Interviewer: The target is a DUF768 domain-containing protein from an unclassified Mesorhizobium.

Target sequence: MTREEAEQGVRYFCTKWAEERGLPHQPENPRFSDFFSWLEQKSPGNLKFRSSTSVRDDVERWLIDEFKQGRRY

Starting nanobody: QLQLVESGGGLVQPGGSLRLSCEASGFTFSSSPMYWYRQAPGKQRELVAFISSDDGTKYADSVKGRFTISRDNAKNTVYLQMNSLRPEDTAIYYCVTDALASGKYYEYWGKGTPVTVSS

The predicted pose of the binder on its target:
Amino acid sequence: MTREEAEQGVRYFCTKWAEERGLPHQPENPRFSDFFSWLEQKSPGNLKFRSSTSVRDDVERWLIDEFKQGRRY
Amino acid sequence: QLQLVESGGGLVQPGGSLRLSCEASGFTFSSSPMYWYRQAPGKQRELVAFISSDDGTKYADSVKGRFTISRDNAKNTVYLQMNSLRPEDTAIYYCVTDALASGKYYEYWGKGTPVTVSS
């Protein structure tokens, strides 16, 4: 998939991950390694894109950004 | 056009079995996660079972050992085998997926198939 499609998908799955774990809608300190392992099981195709740095680094940045935006305050 | 069509629900006695089917179309079934959710009257929807595109499975604690989710990618169908049914399993059962459409992921729900477990 394109990197843009992968970003949308990762951000979509951040919400799904938080819901499945019973976490607050916007946890303050999400554990990236837990999310990444979960995503590999949930939707491995979402990790199949080209990255100028690394797939893992891109996903970590998107996870952090998604939860920062959701905090609002 | 994405469609999820559940079937196989009905009335069954406690201890009985049912097999639910969900036939999918309009998306790449083999690469999508599939879920069964249920909703009893007056209660919130709850996840019953999940199967990943790589056949990884997860179950609600209340159904472990009694229910089995499976998929057949050749038939674009996901199944829920429900054994040792209890009155507490009475609910509308929904087939659900996270599917890519027009470059974005969306959550899709079937219309549901009712299951009643009663003497």

Designer: The structures are predicted, and every shift in binding is computed from them rather than measured.

Interviewer: Numbering sequentially along each chain, the first trial is Y105Q in the binder's CDR3. Is it worth keeping?

Designer: No, predicted binding declines. Tyr105 lies against the target's Gly9, Tyr12, Phe13 and Asn46, with a hydrogen bond to Asn46 and a backbone hydrogen bond with Gln8. The glutamine variant cannot be placed reliably, so I can only infer that a polar amide covers this patch less well than a ring.

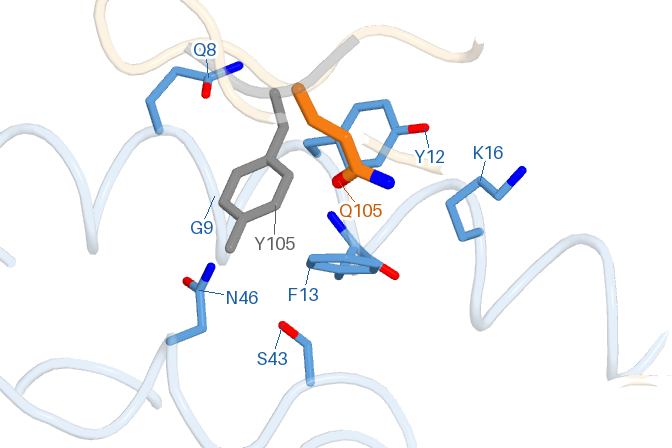
Y105Q is laid onto the earlier pose, with the old side chain gray, the new one orange and target residues, including Tyr12, Phe13 and Asn46, blue. In every panel, a dashed line is a polar contact in that particular model; only those that persist from model to model count as bonds in the text.

Interviewer: Next door is Y106G. Stronger or weaker?

Designer: Far stronger in the prediction, and it becomes the current lead. Tyrosine and glycine both only graze the target's Tyr12. The binder's Tyr105 gains packing against target Gln8 and loses it against Phe13, which hardly explains so large a gain. Removing the ring may let the loop settle more comfortably.

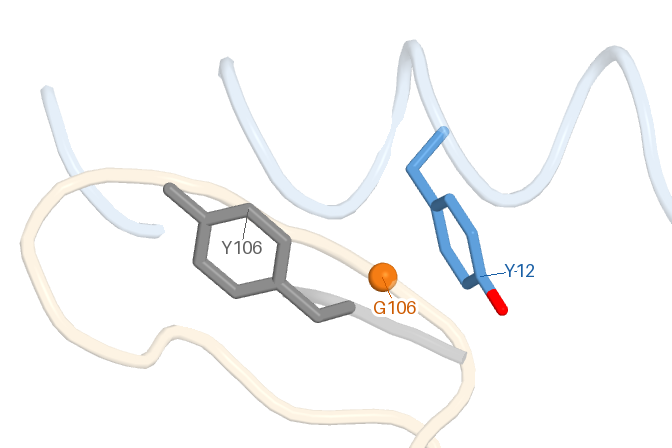
Y106G is shown beside the target's Tyr12.

Interviewer: After Y35K+D98E+E107D, does the binder attach better?

Designer: No, it is predicted to attach far less well. In the current lead, Asp98 and Glu107 of CDR3 form salt bridges with the target's Lys16 and hydrogen bonds with its Tyr12, while Tyr35 of CDR1 brushes target Lys16 and Lys42. The variant has no dependable pose. The acids keep their charge but alter their reach, and the new lysine sits near target lysines. Either could hurt, but this trial cannot separate them.

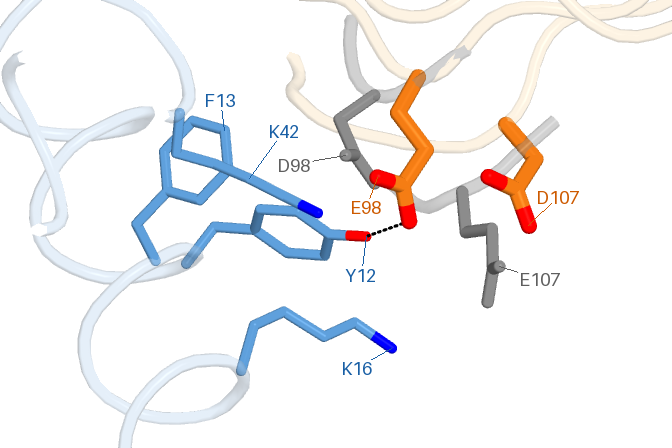
D98E+E107D is shown with the target's Tyr12, Phe13, Lys16 and Lys42.

Interviewer: Would G106W be worth adopting?

Designer: No, modelled binding falls sharply. Gly106 has little contact with the target's Tyr12 to lose, yet the tryptophan variant finds no convincing placement. Together with the tyrosine result, that suggests a large ring gets in the way here.

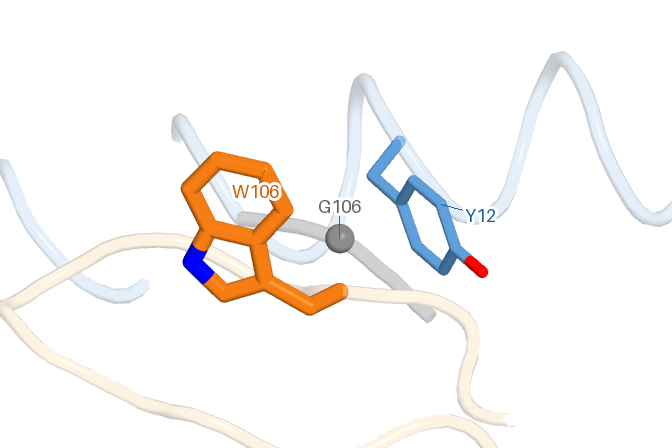
G106W is shown next to the target's Tyr12.

Interviewer: Which word fits S52N in CDR2, stronger or weaker?

Designer: Stronger, as predicted, so Asn52 joins Gly106 in the current lead. Serine rests against the target's Pro44. Asparagine keeps that contact and adds a hydrogen bond to the backbone of target Gln41, probably because its amide reaches farther than the serine hydroxyl.

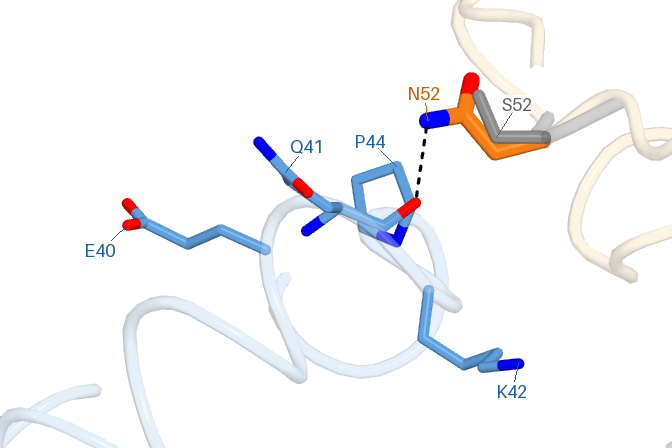
S52N is shown with the target's Glu40, Gln41, Lys42 and Pro44.

Interviewer: Does G106E make the binder attach better?

Designer: No, it is expected to attach about as before, and glycine stays. Glutamate likewise only skims the target's Tyr12. Since a charged side chain is tolerated, the earlier gain probably owes more to losing the ring than to glycine's special flexibility.

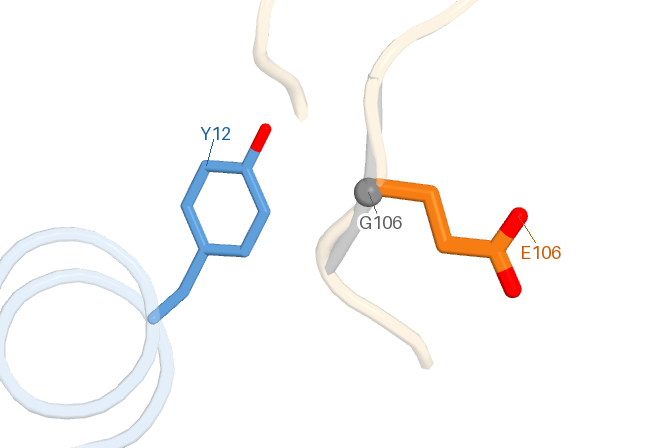
G106E is shown beside the target's Tyr12.

Interviewer: Is N52G a change to keep?

Designer: No, predicted binding drops steeply. Glycine has no side chain to bond with the target's Gln41 backbone or lean on its Pro44, and it may also loosen CDR2. That is an inference, since the variant's pose is uncertain.

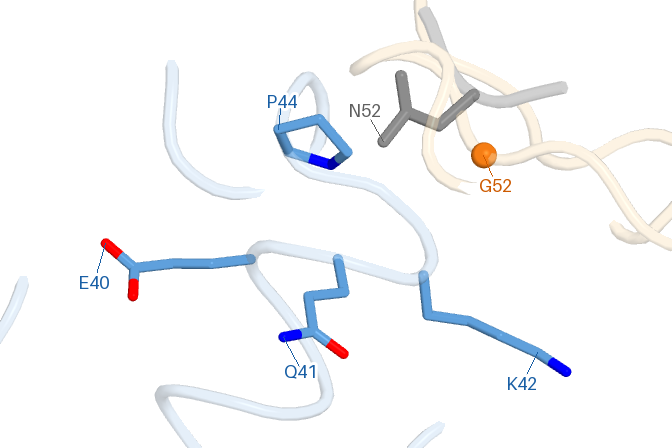
N52G is shown near the target's Gln41 and Pro44.

Interviewer: Is S31L+S53D+Y105M stronger or weaker?

Designer: Stronger by the computation, and all three enter the current lead. In CDR1, leucine packs against the target's Met1 and Gly45, which serine only brushed. In CDR2, aspartate keeps serine's hydrogen bond to the target's Gly45 backbone and adds packing on Pro44 and a salt bridge with Lys48. In CDR3, methionine gives up the hydrogen bond to target Asn46 but covers Phe13 as well as Gln8, Gly9 and Tyr12. Nonpolar coverage and charge pairing are both plausible contributors, though no single change can take the credit.

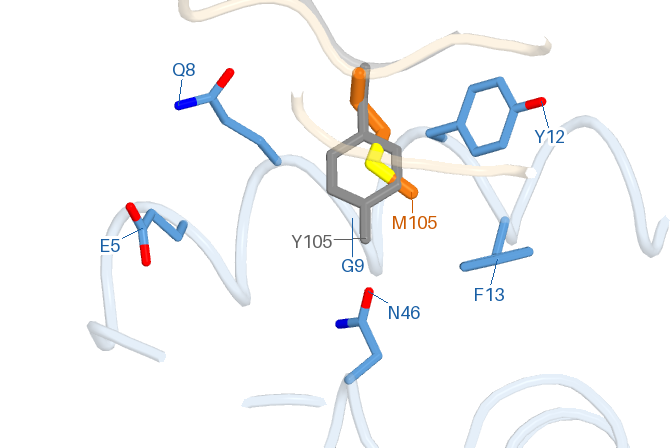
Y105M is shown among the target's Gln8, Gly9, Tyr12, Phe13 and Asn46.

Interviewer: With D54I in CDR2, is attachment better?

Designer: No, it is predicted to be much the same, so Asp54 remains. Isoleucine still rests on the target's Pro44 but cannot form aspartate's salt bridge to Lys48. That bridge seems dispensable, perhaps because the binder's Asp53 already pairs with the same lysine.

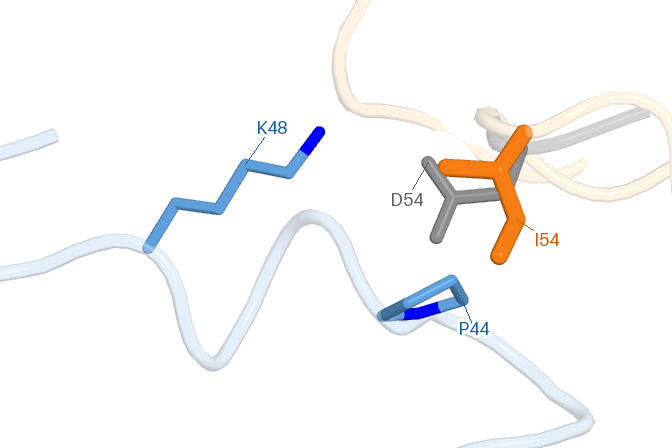
D54I is shown with the target's Pro44 and Lys48.

Interviewer: Would L31N+D53S+M105W be worth keeping?

Designer: No, computed binding declines. Asn31 loses leucine's packing on the target's Met1 and Gly45. Ser53 retains the bond to the target's Gly45 backbone but loses Pro44 and Lys48. Trp105 spreads farther than methionine, reaching target Met1 and Asn46 and hydrogen-bonding to the Glu5 backbone. The combination loses despite that wider footprint, and tryptophan's own effect is unresolved.

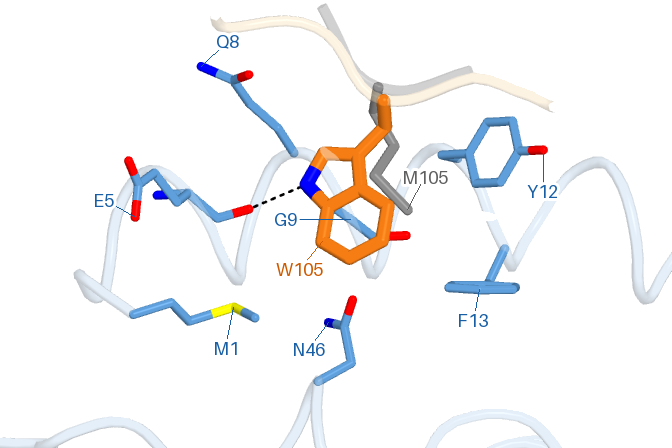
M105W is shown with target residues including Met1, Glu5, Tyr12, Phe13 and Asn46.

Interviewer: And Y35W, stronger or weaker?

Designer: Weaker, in the prediction. Tryptophan presses against the target's Lys42, which tyrosine scarcely reaches, but the binder's Asp98 loses its salt bridge to target Lys16. The larger ring may gain its contact by disturbing a more useful one.

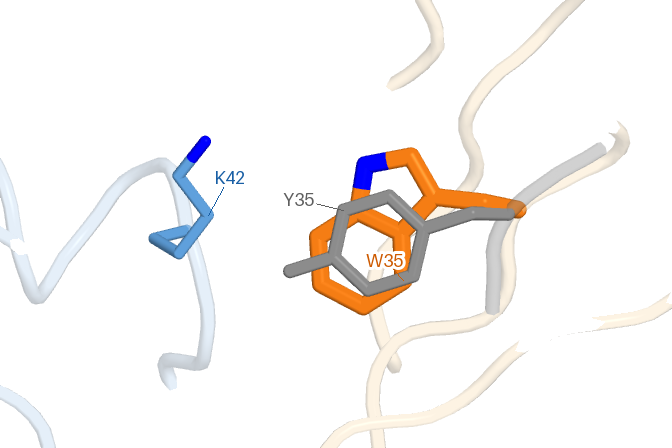
Y35W is shown beside the target's Lys42.

Interviewer: Does the binder attach better after D98Q?

Designer: No, it is expected to attach far less well. Asp98 hydrogen-bonds to the target's Tyr12, nestles against Tyr12, Phe13 and Lys16, and pairs with that lysine's charge. Glutamine is neutral and longer, and the variant has no trustworthy pose. A short acid seems to suit this spot, though charge and length are altered together here.

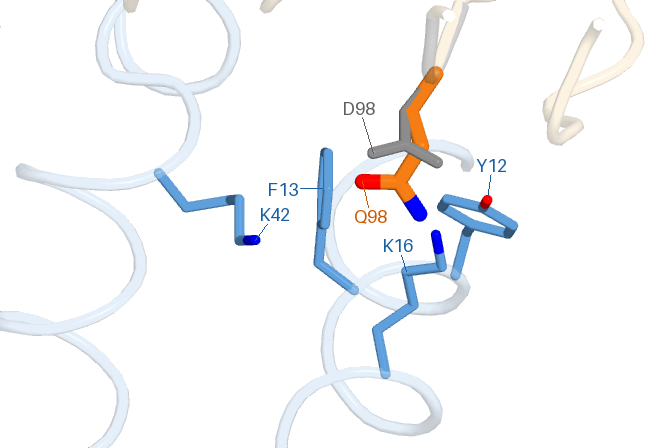
D98Q is laid onto the earlier pose, with the target's Tyr12, Phe13, Lys16 and Lys42.

Interviewer: Is Y35Q worth adopting?

Designer: Not especially; predicted binding barely moves, and tyrosine stays. Both residues make only glancing contact with the target's Lys42, so the current lead apparently needs no ring here.

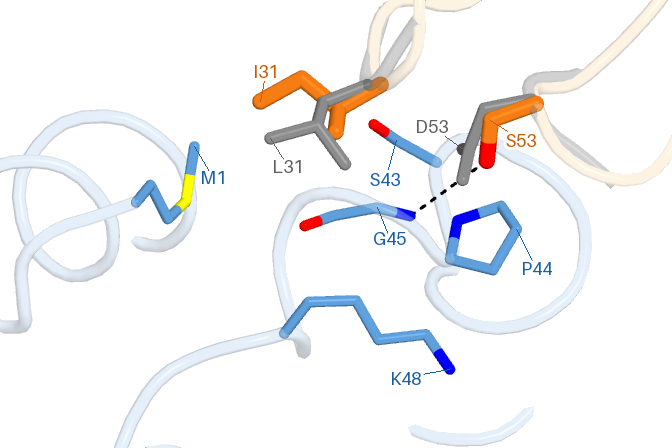
This close-up belongs to L31I+D53S, with the target's Met1, Pro44, Gly45 and Lys48.

Interviewer: That trial follows another on the same current lead, L31I+D53S+D54V. Is that combination stronger or weaker?

Designer: Weaker, as modelled. Ile31 keeps the packing on the target's Met1 and Gly45, and Val54 still meets its Pro44. Ser53 holds the bond to the target's Gly45 backbone but leaves Pro44, and neither CDR2 position now pairs with target Lys48. Losing both acids is a plausible cause, though it is not isolated. By comparison, Y35Q exchanges a residue with very little contact to lose.

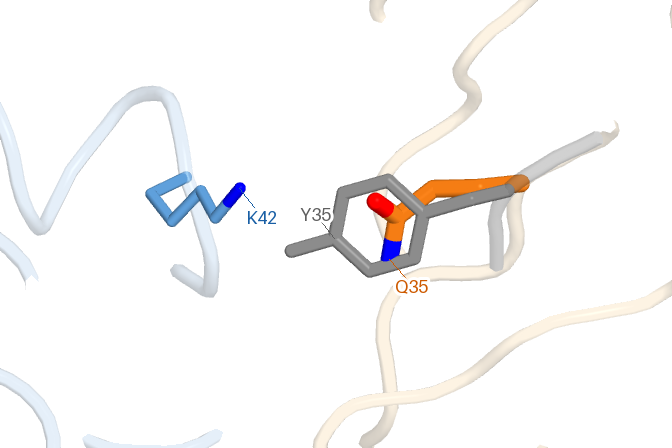
Y35Q is shown next to the target's Lys42.

Interviewer: Does L31T improve attachment?

Designer: No, predicted attachment is far poorer. Leucine sits against the target's Met1 and Gly45, whereas the shorter, more polar threonine only grazes Met1 and Ser43. The effect extends into CDR2: Asp53 and Asp54 both lose their salt bridges to target Lys48, and Asp54 comes away from Pro44. Leucine may therefore help seat the neighbouring loop as well as its own.

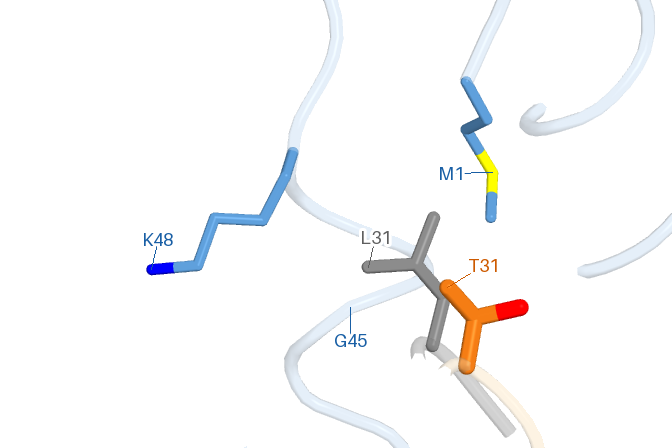
L31T is shown with the target's Met1, Gly45 and Lys48.

Interviewer: Would D53E be worth keeping?

Designer: No, modelled binding declines. Glutamate keeps the bond to the target's Gly45 backbone and the contact with Pro44, adding a hydrogen bond to Ser43 and packing on Ser43 and Gly45. But the salt bridge to target Lys48 goes. The binder's Leu31 also loses its packing on target Gly45, as does Met105 on target Phe13. The same charge on a longer arm seems to fit less well.

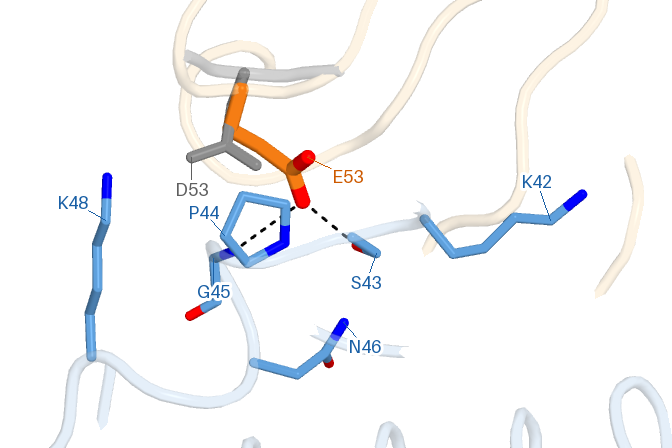
D53E is shown with target residues including Ser43, Pro44, Gly45 and Lys48.

Interviewer: G106Y puts the starting residue into the current lead. Stronger or weaker?

Designer: Weaker, by the prediction. Tyrosine makes no more than glycine's faint contact with the target's Tyr12, and the binder's Met105 loses its packing on target Gln8. This again suggests that a ring at 106 interferes with how its neighbour lies.

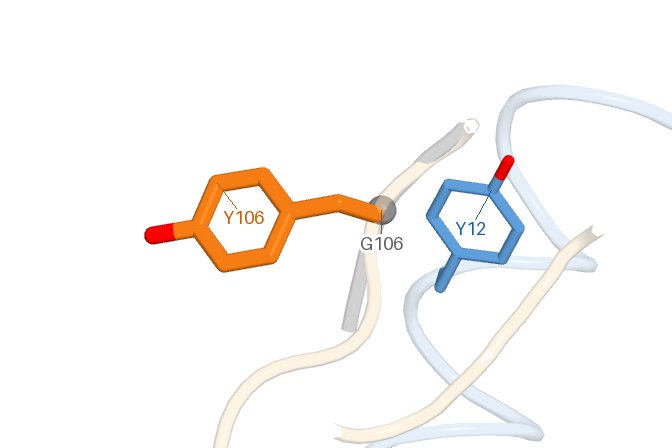
G106Y is shown beside the target's Tyr12.

Interviewer: After N52S, does the binder attach better?

Designer: No, it is predicted to attach less well. Serine preserves the contact with the target's Pro44 but gives up the hydrogen bond to its Gln41 backbone. Asparagine comes out ahead of serine in both backgrounds, which supports a role for that bond.

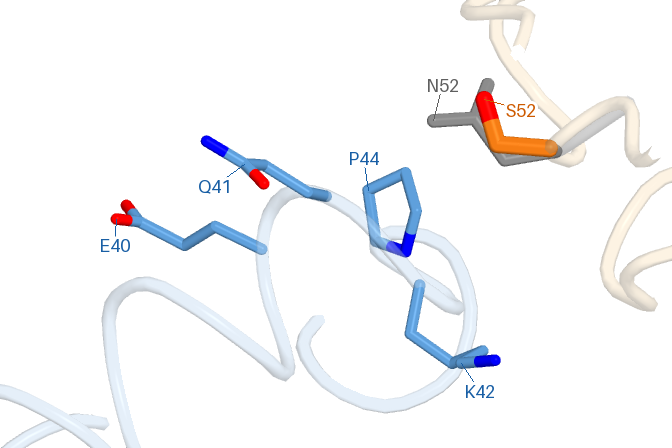
N52S is shown near the target's Gln41 and Pro44.

Interviewer: Is L100K in CDR3 a change to keep?

Designer: No, computed binding declines. Leucine lies against the target's Glu5. Lysine might seem a natural partner for that acid, but it hydrogen-bonds to target Gln8 instead, and the binder's Met105 loses its packing on target Phe13. An opposite charge nearby does not guarantee a salt bridge.

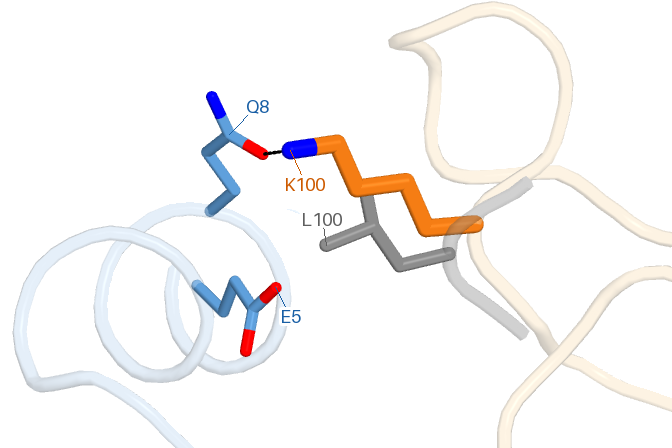
L100K is shown with the target's Glu5 and Gln8.

Interviewer: Which design ranks best overall?

Designer: The one carrying S31L+S52N+S53D+Y105M+Y106G. It is predicted to bind far better than the start, and its interface is modelled with confidence.

Final sequence: QLQLVESGGGLVQPGGSLRLSCEASGFTFSLSPMYWYRQAPGKQRELVAFINDDDGTKYADSVKGRFTISRDNAKNTVYLQMNSLRPEDTAIYYCVTDALASGKMGEYWGKGTPVTVSS

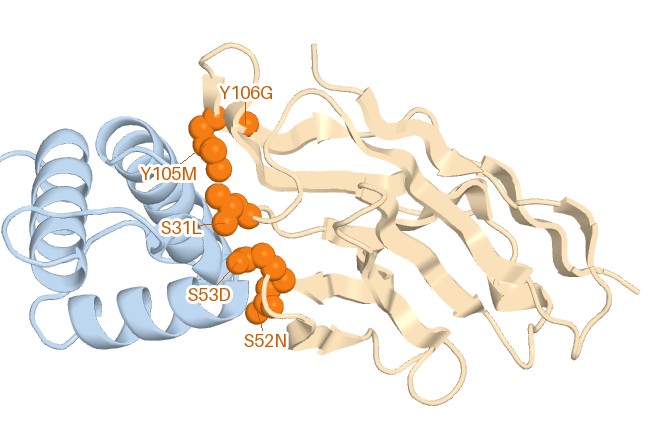
The whole final complex is shown with the target pale blue, the binder pale orange and the side chains that differ from the start as orange spheres.

Interviewer: What does this target want from a binder?

Designer: Along the target's helix from Glu5 to Lys16, the predictions favor nonpolar packing and well-placed acids from CDR3. Leu100 rests on target Glu5, and Met105 covers target Gln8, Gly9, Tyr12 and Phe13. Asp98 and Glu107 engage the target's Tyr12 and Lys16, with the clearer evidence for Asp98. Binder position 106 does about equally well with glycine or glutamate.

Around the target's Met1 and its stretch from Gln41 to Lys48, they favor a hydrophobic leucine at binder position 31, an asparagine at 52 that reaches the target backbone, and a short acid at 53 to pair with Lys48. The binder's Pro33 and Phe50 also pack here, but are never varied. There is more freedom at 54, which accepts isoleucine, and at 35, which accepts glutamine.

In the binder, the predictions weigh against large rings at 106, tryptophan at 35, threonine at 31, serine or glycine at 52, glutamate at 53, glutamine at 98 or 105, and lysine at 100. They favor side chains that fit while leaving the rest of the interface in place, since several variants that gain a local contact lose one elsewhere and rank lower.